# Side-chain changes in a minibinder against a DUF4375 protein

The target is a DUF4375 domain-containing protein from Streptomycetaceae.

Target sequence: MSFRGYWVVMPVPVDVVADVAPVFTPLIDAQAAAGREGLERWRHESPGRPDVTELHDLAAPYLLDDHLDVLFGIWGTHEAAGTFLESSCRKGYPAVGLAHALRAERFLALPGWFGHFVLTPQEVRATLPAVQAALDLTPDQRSTVEQRLYDILDEVSEEDAAALLDDLVPVWRRAAATGQGLIGAQAVPC

Starting minibinder sequence: MIRISSKELFRIMVMIFKELKAKGKIAGAKSPELRKLIRKSLREYLKKNYPGVEDIDDVLGFR

Backbone model:
């Protein structure tokens, strides 16, 4: 039986960040601590031919799997703004795909752990310049990044692939401009 | 072929989750059981509301 991986990035009010952080942040921090050596290996190998199987294990796309109720609650209450990133791929993990496509040098400018993050409004503003720089691709760089994205996300739609490259910075910018936090989560809800 | 966007699929799943929660089917369920409930409800919803989709399980990634 196959699956569909999702990555959601949700601008939320600061009080939602405060409510969610005690649930998500300990899991993200524990994963980051446990994965530190694997992250250094990936960072070293990434410019060449990184091992995709090891990257999937490192990225932990199921990290928040027992907390889908928290994720759905956030989305259901705050999606009305219409500015969430919601990308998915049959038999793939969009956040892991972006990590592979950008390589470690660019991708590690994003906070958290492979698309899992809980950011206060201050942290959103502080991280925005690095996120913008990481996704600022020349046409040639974009072509290379797109090829890598389709290589790892074999069944990704053109719409979802484009969203991964084009929509993250606007979501960050809007959250920064409106004093919101951000919650990023990989999910496999079905 | 009819395709359903990732945003629309996620919106449908949230609606299904709210319905399951209102029916008391979420409390105590772990992610494997919750995933099964969502898959069943999502398949039924798409069959009813997207009649042009001939292989619902393929579109959803359940197969």
């Amino acid at each position: 039986m196959s699956f569909r991986g999702y990555w959601v990035v949700m601008p939320v009010p600061v009080d939602v960040v405060a409510d969610v952080a005690p649930v998500f942040t300990p899991l993200i921090d524990a994963q980051a601590a446990a994965g530190r050596e694997g992250l250094e290996r990936w960072r070293h190998e990434s410019p060449g031919r990184p091992d995709v199987t090891e990257l999937h294990d490192l990225a932990a796309p199921y990290l928040l799997d027992d907390h889908l109720d928290v994720l759905f609650g956030i989305w259901g209450t705050h999606e009305a703004a219409g500015t969430f990133l919601e990308s998915s791929c049959r038999k793939g993990y969009p956040a892991v795909g972006l990590a592979h496509a950008l390589r470690a040098e660019r991708f590690l400018a994003l906070p958290g752990w492979f698309g899992h993050f809980v950011l206060t409004p201050q942290e959103v503003r502080a991280t925005l310049p690095a996120v913008q720089a990481a996704l600022d691709l020349t046409p040639d760089q974009r072509s290379t990044v797109e090829q890598r994205l389709y290589d790892i996300l074999d069944e990704v739609s053109e719409e979802d692939a484009a969203a991964l490259l084009d929509d993250l910075v606007p979501v960050w910018r809007r959250a920064a401009a409106t004093g919101q936090g951000l919650i990023g989560a990989q999910a496999v809800p079905c | 072929m009819i395709r359903i966007s990732s945003k629309e699929l996620f919106r449908i799943m949230v609606m299904i989750f709210k319905e399951l929660k209102a029916k008391g089917k979420i409390a105590g369920a772990k992610s494997p059981e919750l995933r099964k409930l969502i898959r069943k409800s999502l398949r039924e919803y798409l069959k009813k509301n997207y009649p042009g989709v001939e292989d619902i399980d393929d579109v959803l990634g359940f197969r």

All structures and binding effects described here are computed predictions, not laboratory measurements.

## 1. Lys7 to Pro and Val14 to Leu

In the starting design, our first baseline, binder Lys7 forms a salt bridge with target Glu86, and binder Val14 rests against target Phe72 and Trp75. With both first-helix residues changed, the candidate is predicted to bind worse and is dropped.

Pro7 makes no lasting contact, and Leu14 meets target Gly76 and Glu79 instead of the aromatic pair. Losing either the salt bridge or the hydrophobic packing could explain the result.

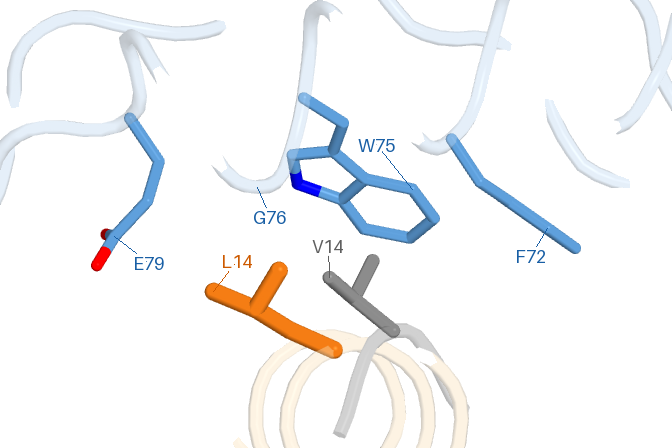
Val14 to Leu, with the old side chain gray, the new one orange, and target Phe72, Trp75, Gly76 and Glu79 blue. Here and below, any dashes link polar atoms that lie close in one sampled model; the discussion ignores those that don't recur across predictions.

## 2. Ser5 to Pro

Binder Ser5, in the loop before the first helix, only grazes target Glu159. The change is computed to be roughly neutral, so the baseline stands.

Pro5 has no consistent target partner, suggesting that this position contributes little.

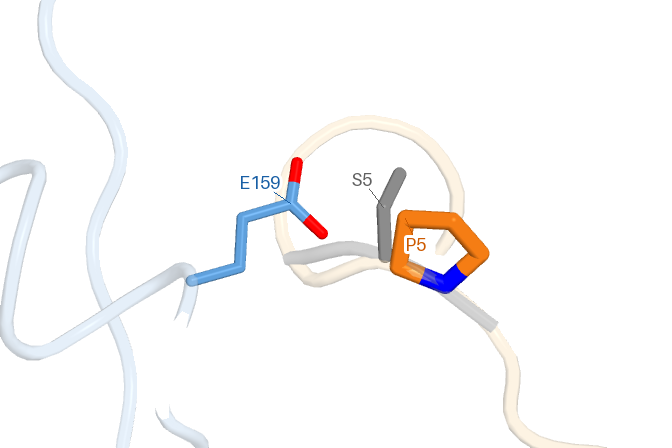
Ser5 to Pro, shown with target Glu159.

## 3. Ser6 to Thr and Arg35 to Trp

Binder Ser6, in the first helix, touches target Ser87 and hydrogen-bonds to target Ser88 and Asp160. Binder Arg35, in the second, pairs with target Asp65 and bonds to the backbone of target Val188. Predicted binding is about the same, and neither change is kept.

Thr6 retains a hydroxyl and both hydrogen-bond partners. Trp35 trades polar contacts for packing against target Leu68, Phe72 and Pro189, which may be an even exchange.

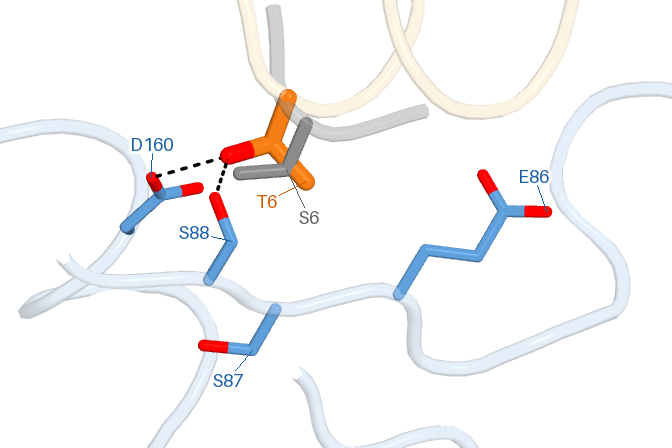
Ser6 to Thr among target Glu86, Ser87, Ser88 and Asp160.

## 4. Arg11 to Phe

Binder Arg11 lies against target Trp75 from the first helix. Phenylalanine leaves computed binding essentially unchanged and is not adopted.

Phe11 touches the same tryptophan, apparently doing little that the long arginine side chain does not already do.

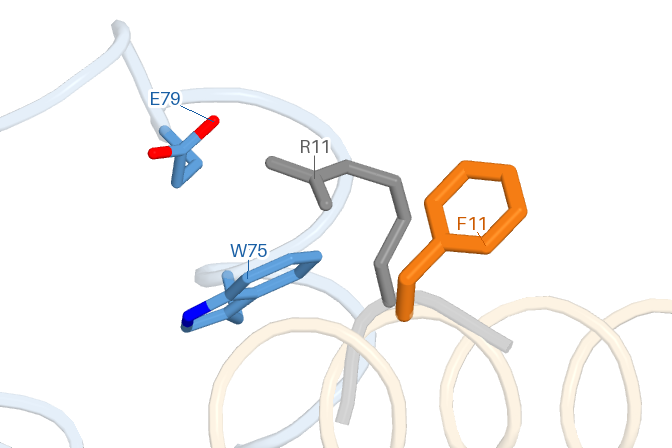
Arg11 to Phe beside target Trp75 and Glu79.

## 5. Leu9 to Lys and Leu60 to Val

Binder Leu9, in the first helix, leans on target Arg4, which binder Leu60 brushes from the third. The pair is computed to be unfavorable, and both leucines stay.

Lys9 puts a positive charge beside that arginine, while Val60 only skims target Arg4 and Cys190. Binder Ser6 also loses its hydrogen bonds to target Ser88. Charge repulsion is a plausible cause, although the lysine is not tested alone.

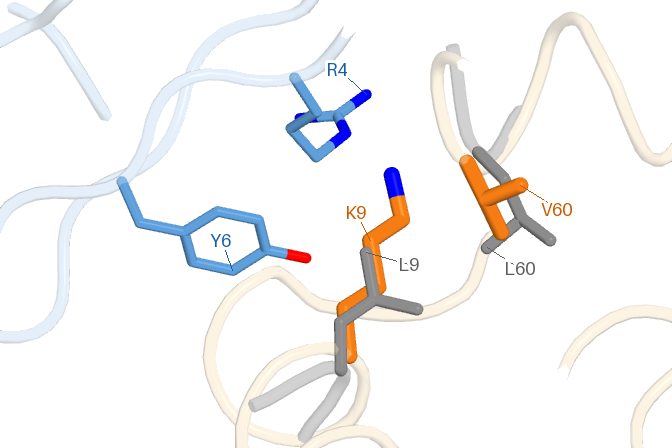
Leu9 to Lys and Leu60 to Val, with target Arg4 and Tyr6.

## 6. Phe17 to Trp and Asp58 to Arg

Binder Phe17, in the first helix, contacts target Asp69 and Phe72. Binder Asp58, in the third, holds target Arg90 through a salt bridge and a backbone hydrogen bond. This candidate is predicted to bind far better and becomes the baseline.

Trp17 fits against target Leu68, Phe72 and Pro189 and hydrogen-bonds to target Asp69, which a phenylalanine side chain cannot do. Arg58 keeps the backbone bond and finds a new salt-bridge partner, target Glu155. Either change, or both, could drive the gain.

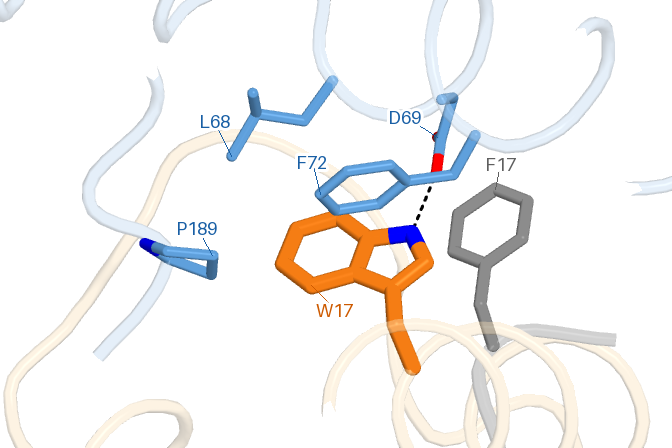
Phe17 to Trp among target Leu68, Asp69, Phe72 and Pro189.

## 7. Ser6 to Lys

Binder Ser6 now sits against target Ser88 and Asp160, hydrogen-bonding to both. Lysine is computed to be strongly unfavorable and is rejected.

Lys6 forms a salt bridge with target Asp160 but also approaches the positive target Arg4, and binder Phe10 and Arg11 lose contact with target Glu86. Since threonine is tolerated in candidate 3, the site probably suits a small hydroxyl group better than a long, charged chain.

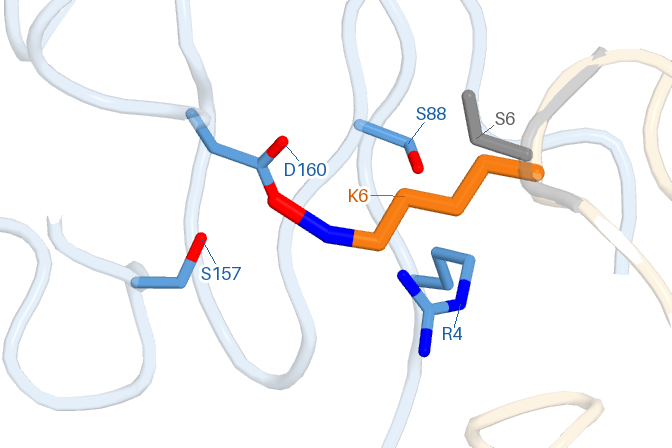
Ser6 to Lys near target Arg4, Ser88, Ser157 and Asp160, with the old binder overlaid on the new pose.

## 8. Phe10 to Val

From the first helix, binder Phe10 reaches target Tyr6, Val8, Trp75 and Glu86. With valine, the design is predicted to bind about as well, and the baseline is retained.

Val10 touches target Tyr6, Glu86 and Ser87 but no longer reaches target Val8 or Trp75. The aromatic ring therefore seems dispensable.

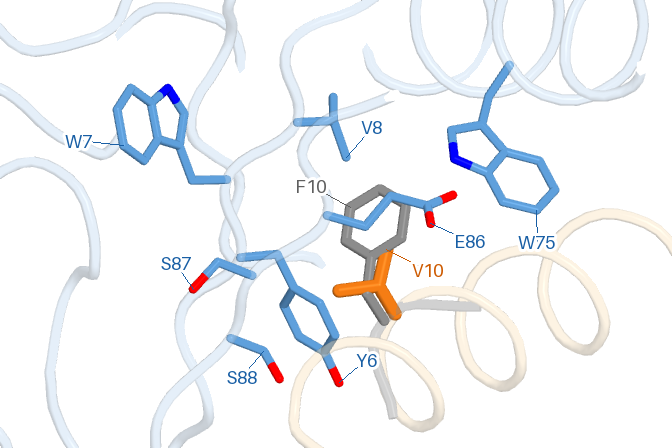
Phe10 to Val, with target residues including Tyr6, Val8, Trp75, Glu86 and Ser87.

## 9. Arg3 to Lys and Ile38 to Val

Binder Arg3, in the opening loop, contacts target Ser157, and binder Ile38, in the second helix, contacts target Cys190. The computed effect is negligible, so neither change carries forward.

Lys3 has no stable contact, while Val38 still reaches the cysteine. Both changes preserve side-chain character, which may be why they are tolerated.

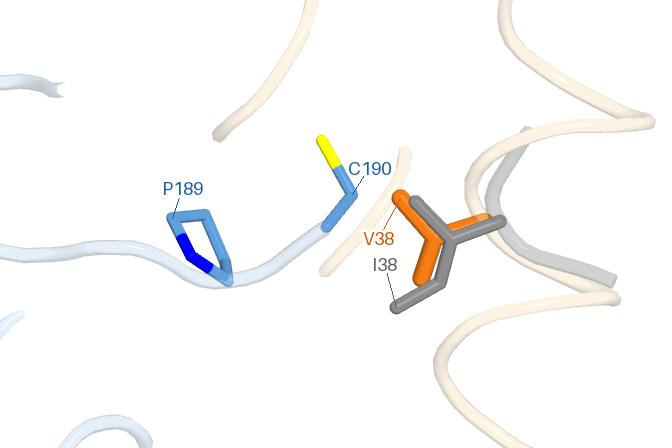
Ile38 to Val next to target Pro189 and Cys190.

## 10. Lys18 to Thr and Arg39 to Asn

Binder Lys18, in the first helix, lies over target Gly76. Binder Arg39, in the second, hydrogen-bonds to the target backbone at Ser2 and Cys190 and packs against the latter. Predicted binding is worse, and the candidate is set aside.

Thr18 has no regular partner, Asn39 hardly reaches target Cys190, and binder Phe62 loses that cysteine too. One or both replacements are probably too short.

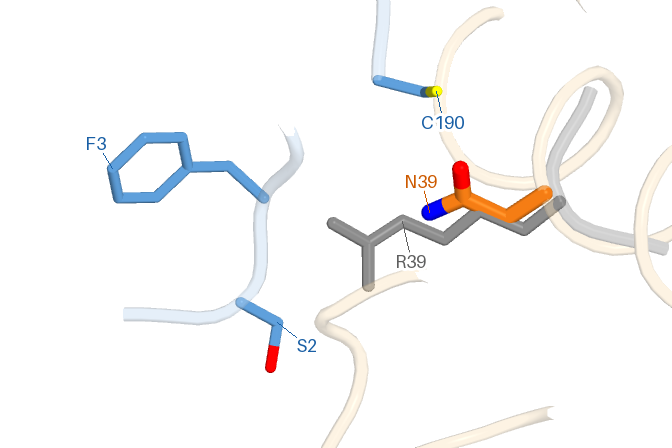
Arg39 to Asn, with target Ser2, Phe3 and Cys190.

## 11. Phe10 to Leu

Binder Phe10 still contacts target Tyr6, Val8, Trp75 and Glu86. Leucine is computed to be favorable and joins the baseline.

The binder shifts on the target, and Leu10 meets target Val8, Trp75, Phe84 and Glu86. Binder Lys7 gains packing and a hydrogen bond with target Phe84. Leucine may keep hydrophobic reach that valine lacks while allowing a fit that the rigid phenylalanine ring does not.

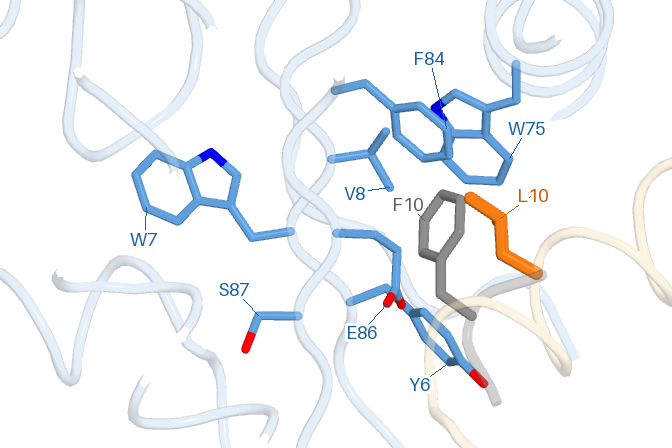
Phe10 to Leu, with target residues including Tyr6, Val8, Trp75, Phe84 and Glu86.

## 12. Lys7 to Pro and Phe62 to Ala

Binder Lys7 now touches target Phe84 and bonds to its backbone, while its own backbone bonds to target Glu86. Binder Phe62, in the closing loop, rests on target Cys190. The candidate is predicted to bind better, so both changes enter the baseline.

Pro7 sits against target Glu86, Ala62 just brushes target Ser2, and binder Ser6 gains contacts with target Tyr6 and Ser87. Proline often suits the start of a helix, which may help here. It also appears in the unfavorable candidate 1, however, with a different accompanying change and baseline, so its own contribution is uncertain.

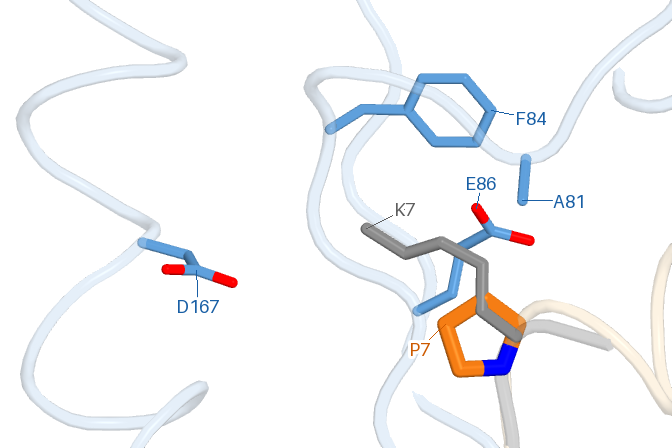
Lys7 to Pro, with target Ala81, Phe84, Glu86 and Asp167.

## 13. Arg35 to Met and Gly61 to Leu

Binder Arg35 pairs with target Asp65, bonds to the backbone of target Val188, and lies along target Leu68, Val188 and Cys190. Binder Gly61, in the closing loop, makes backbone hydrogen bonds to target Ser2 and Phe3. Together the changes are computed to be unfavorable and are discarded.

Met35 and Leu61 pack against the target but lose those polar interactions, and binder Arg63 loses backbone bonds to target Ser2 and Arg90. Because Arg35 is replaced without net cost in candidate 3, the disturbed loop may matter more, though methionine could simply compensate less well than tryptophan.

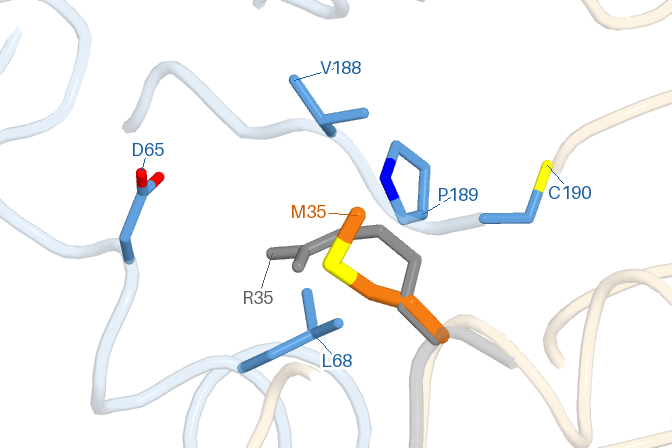
Arg35 to Met among target Asp65, Leu68, Val188, Pro189 and Cys190.

## 14. Ser31 to Phe and Leu60 to Phe

Binder Ser31, in the second helix, touches target Asp66 and hydrogen-bonds to the target backbone at Asp65 and Leu68. Binder Leu60 has only glancing contact with target Arg4 and Cys190. This candidate is predicted to bind far worse, and the baseline holds.

Phe31 contacts target Asp65 and Leu68 without hydrogen bonds, and Phe60 settles against target Cys190. Binder Leu34 and Arg35 each lose some packing. A bulky ring in place of the hydroxyl plausibly disrupts the second helix's fit, but Phe60 may share responsibility.

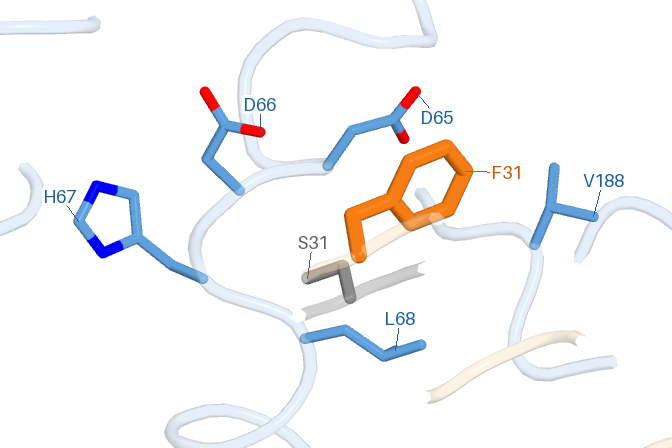
Ser31 to Phe beside target Asp65, Asp66, His67, Leu68 and Val188.

## 15. Arg58 to Gln and Leu60 to Tyr

Binder Arg58 pairs with target Glu155 and lies against target Arg90 despite their like charges. Binder Leu60 remains at the fringe of target Arg4 and Cys190. The computed effect is unfavorable, and neither change is kept.

Gln58 makes no persistent contact, Tyr60 only grazes target Arg4, and binder Val59 loses its backbone bond to that arginine. The missing salt bridge may contribute, and a new one between binder Asp57 and target Arg90 apparently does not make up for the losses.

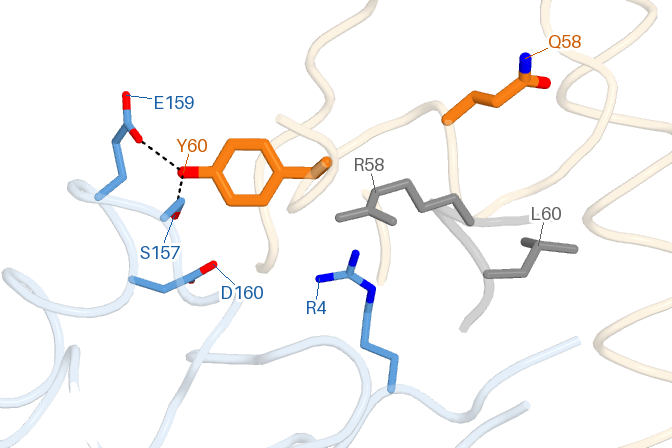
Arg58 to Gln and Leu60 to Tyr, with target Arg4, Ser157, Glu159 and Asp160 and the old binder overlaid on the new pose.

## 16. Met13 to Phe and Arg58 to Lys

Binder Met13, in the first helix, nestles among target Tyr6, Phe72, Pro189 and Cys190, while binder Arg58 engages target Glu155 and Arg90. Predicted binding is far worse, leaving the baseline in place.

Phe13 retains only target Pro189. Lys58 touches target Arg90 and makes a backbone bond to it, but lacks the salt bridge despite staying positive. Flexible methionine may fit where a rigid ring cannot, and arginine may reach where lysine does not, but this candidate cannot separate the two.

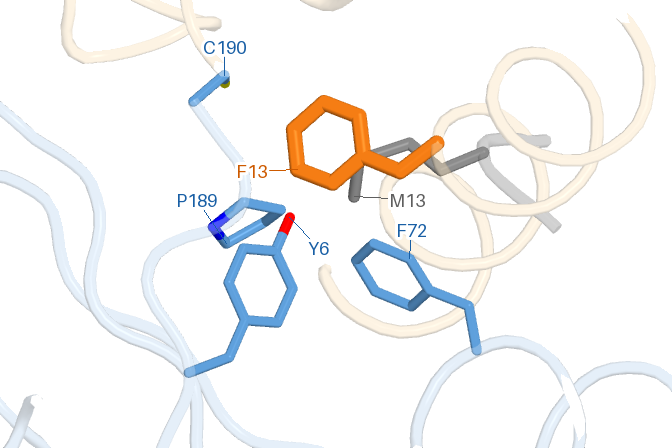
Met13 to Phe among target Tyr6, Phe72, Pro189 and Cys190.

## 17. Leu9 to Pro and Leu42 to Arg

Binder Leu9 lightly touches target Arg4 and Tyr6, and binder Leu42, in the second helix, contacts target Cys190. The combination is computed to be strongly unfavorable and is rejected.

The binder's placement is too uncertain for contacts to explain the result. On general grounds, proline within a helix could distort it, and arginine could upset hydrophobic packing.

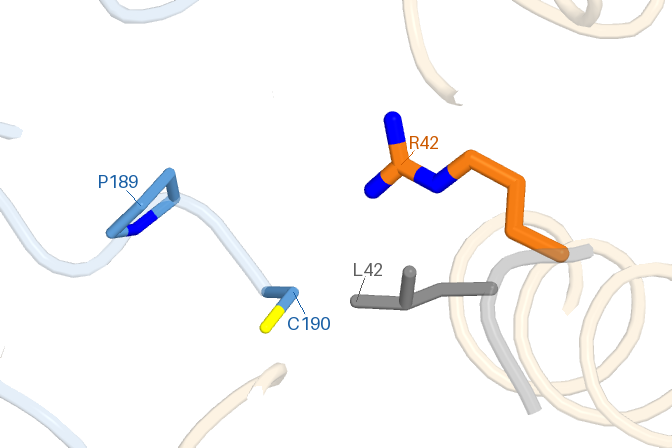
Leu42 to Arg near target Pro189 and Cys190, with the candidate overlaid on the baseline's pose.

## What the predictions favor

The best design is candidate 12, which is predicted to bind far better than the start. It carries Lys7 to Pro, Phe10 to Leu, Phe17 to Trp, Asp58 to Arg and Phe62 to Ala, and its interface is modelled with confidence.

Final sequence: MIRISSPELLRIMVMIWKELKAKGKIAGAKSPELRKLIRKSLREYLKKNYPGVEDIDRVLGAR

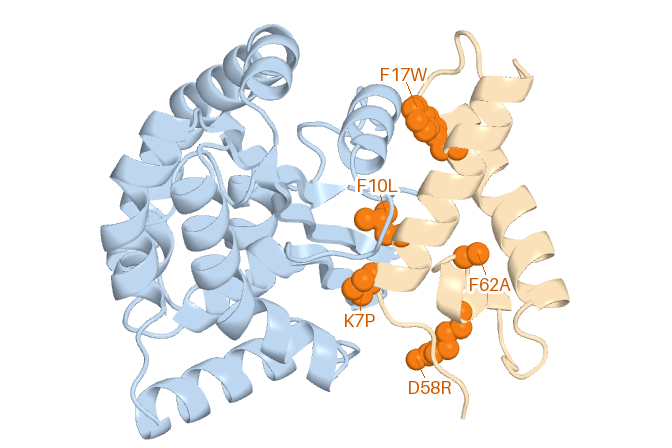
The final complex, with the target pale blue, the binder pale orange and side chains that differ from the start as orange spheres.

The predictions favor a hydrophobic face on the binder's first helix, where Leu10, Met13, Val14 and Trp17 cover target Tyr6, Phe72 and Trp75. Leucine at binder position 10 is the only gain traced to a single change. From the second helix, binder Leu34, Ile38 and Leu42 extend this packing across target Leu68, Phe72 and Cys190.

Around that face, the models favor small hydroxyl side chains at binder positions 6 and 31. Long arginines at binder positions 35, 39 and 58 reach target Asp65, the backbone of target Cys190 and target Glu155, respectively, although the first appears replaceable. The backbone of binder Val59, Gly61 and Arg63 holds the target's N-terminal segment.

The predictions argue against lysine at binder positions 6 or 9, close to target Arg4. More tentatively, because these changes come in pairs, they discourage bulky rings at binder positions 13 and 31, shorter side chains at 18, 39 and 58, replacing Val14, Leu60 or Gly61, and placing proline at 9 or arginine at 42.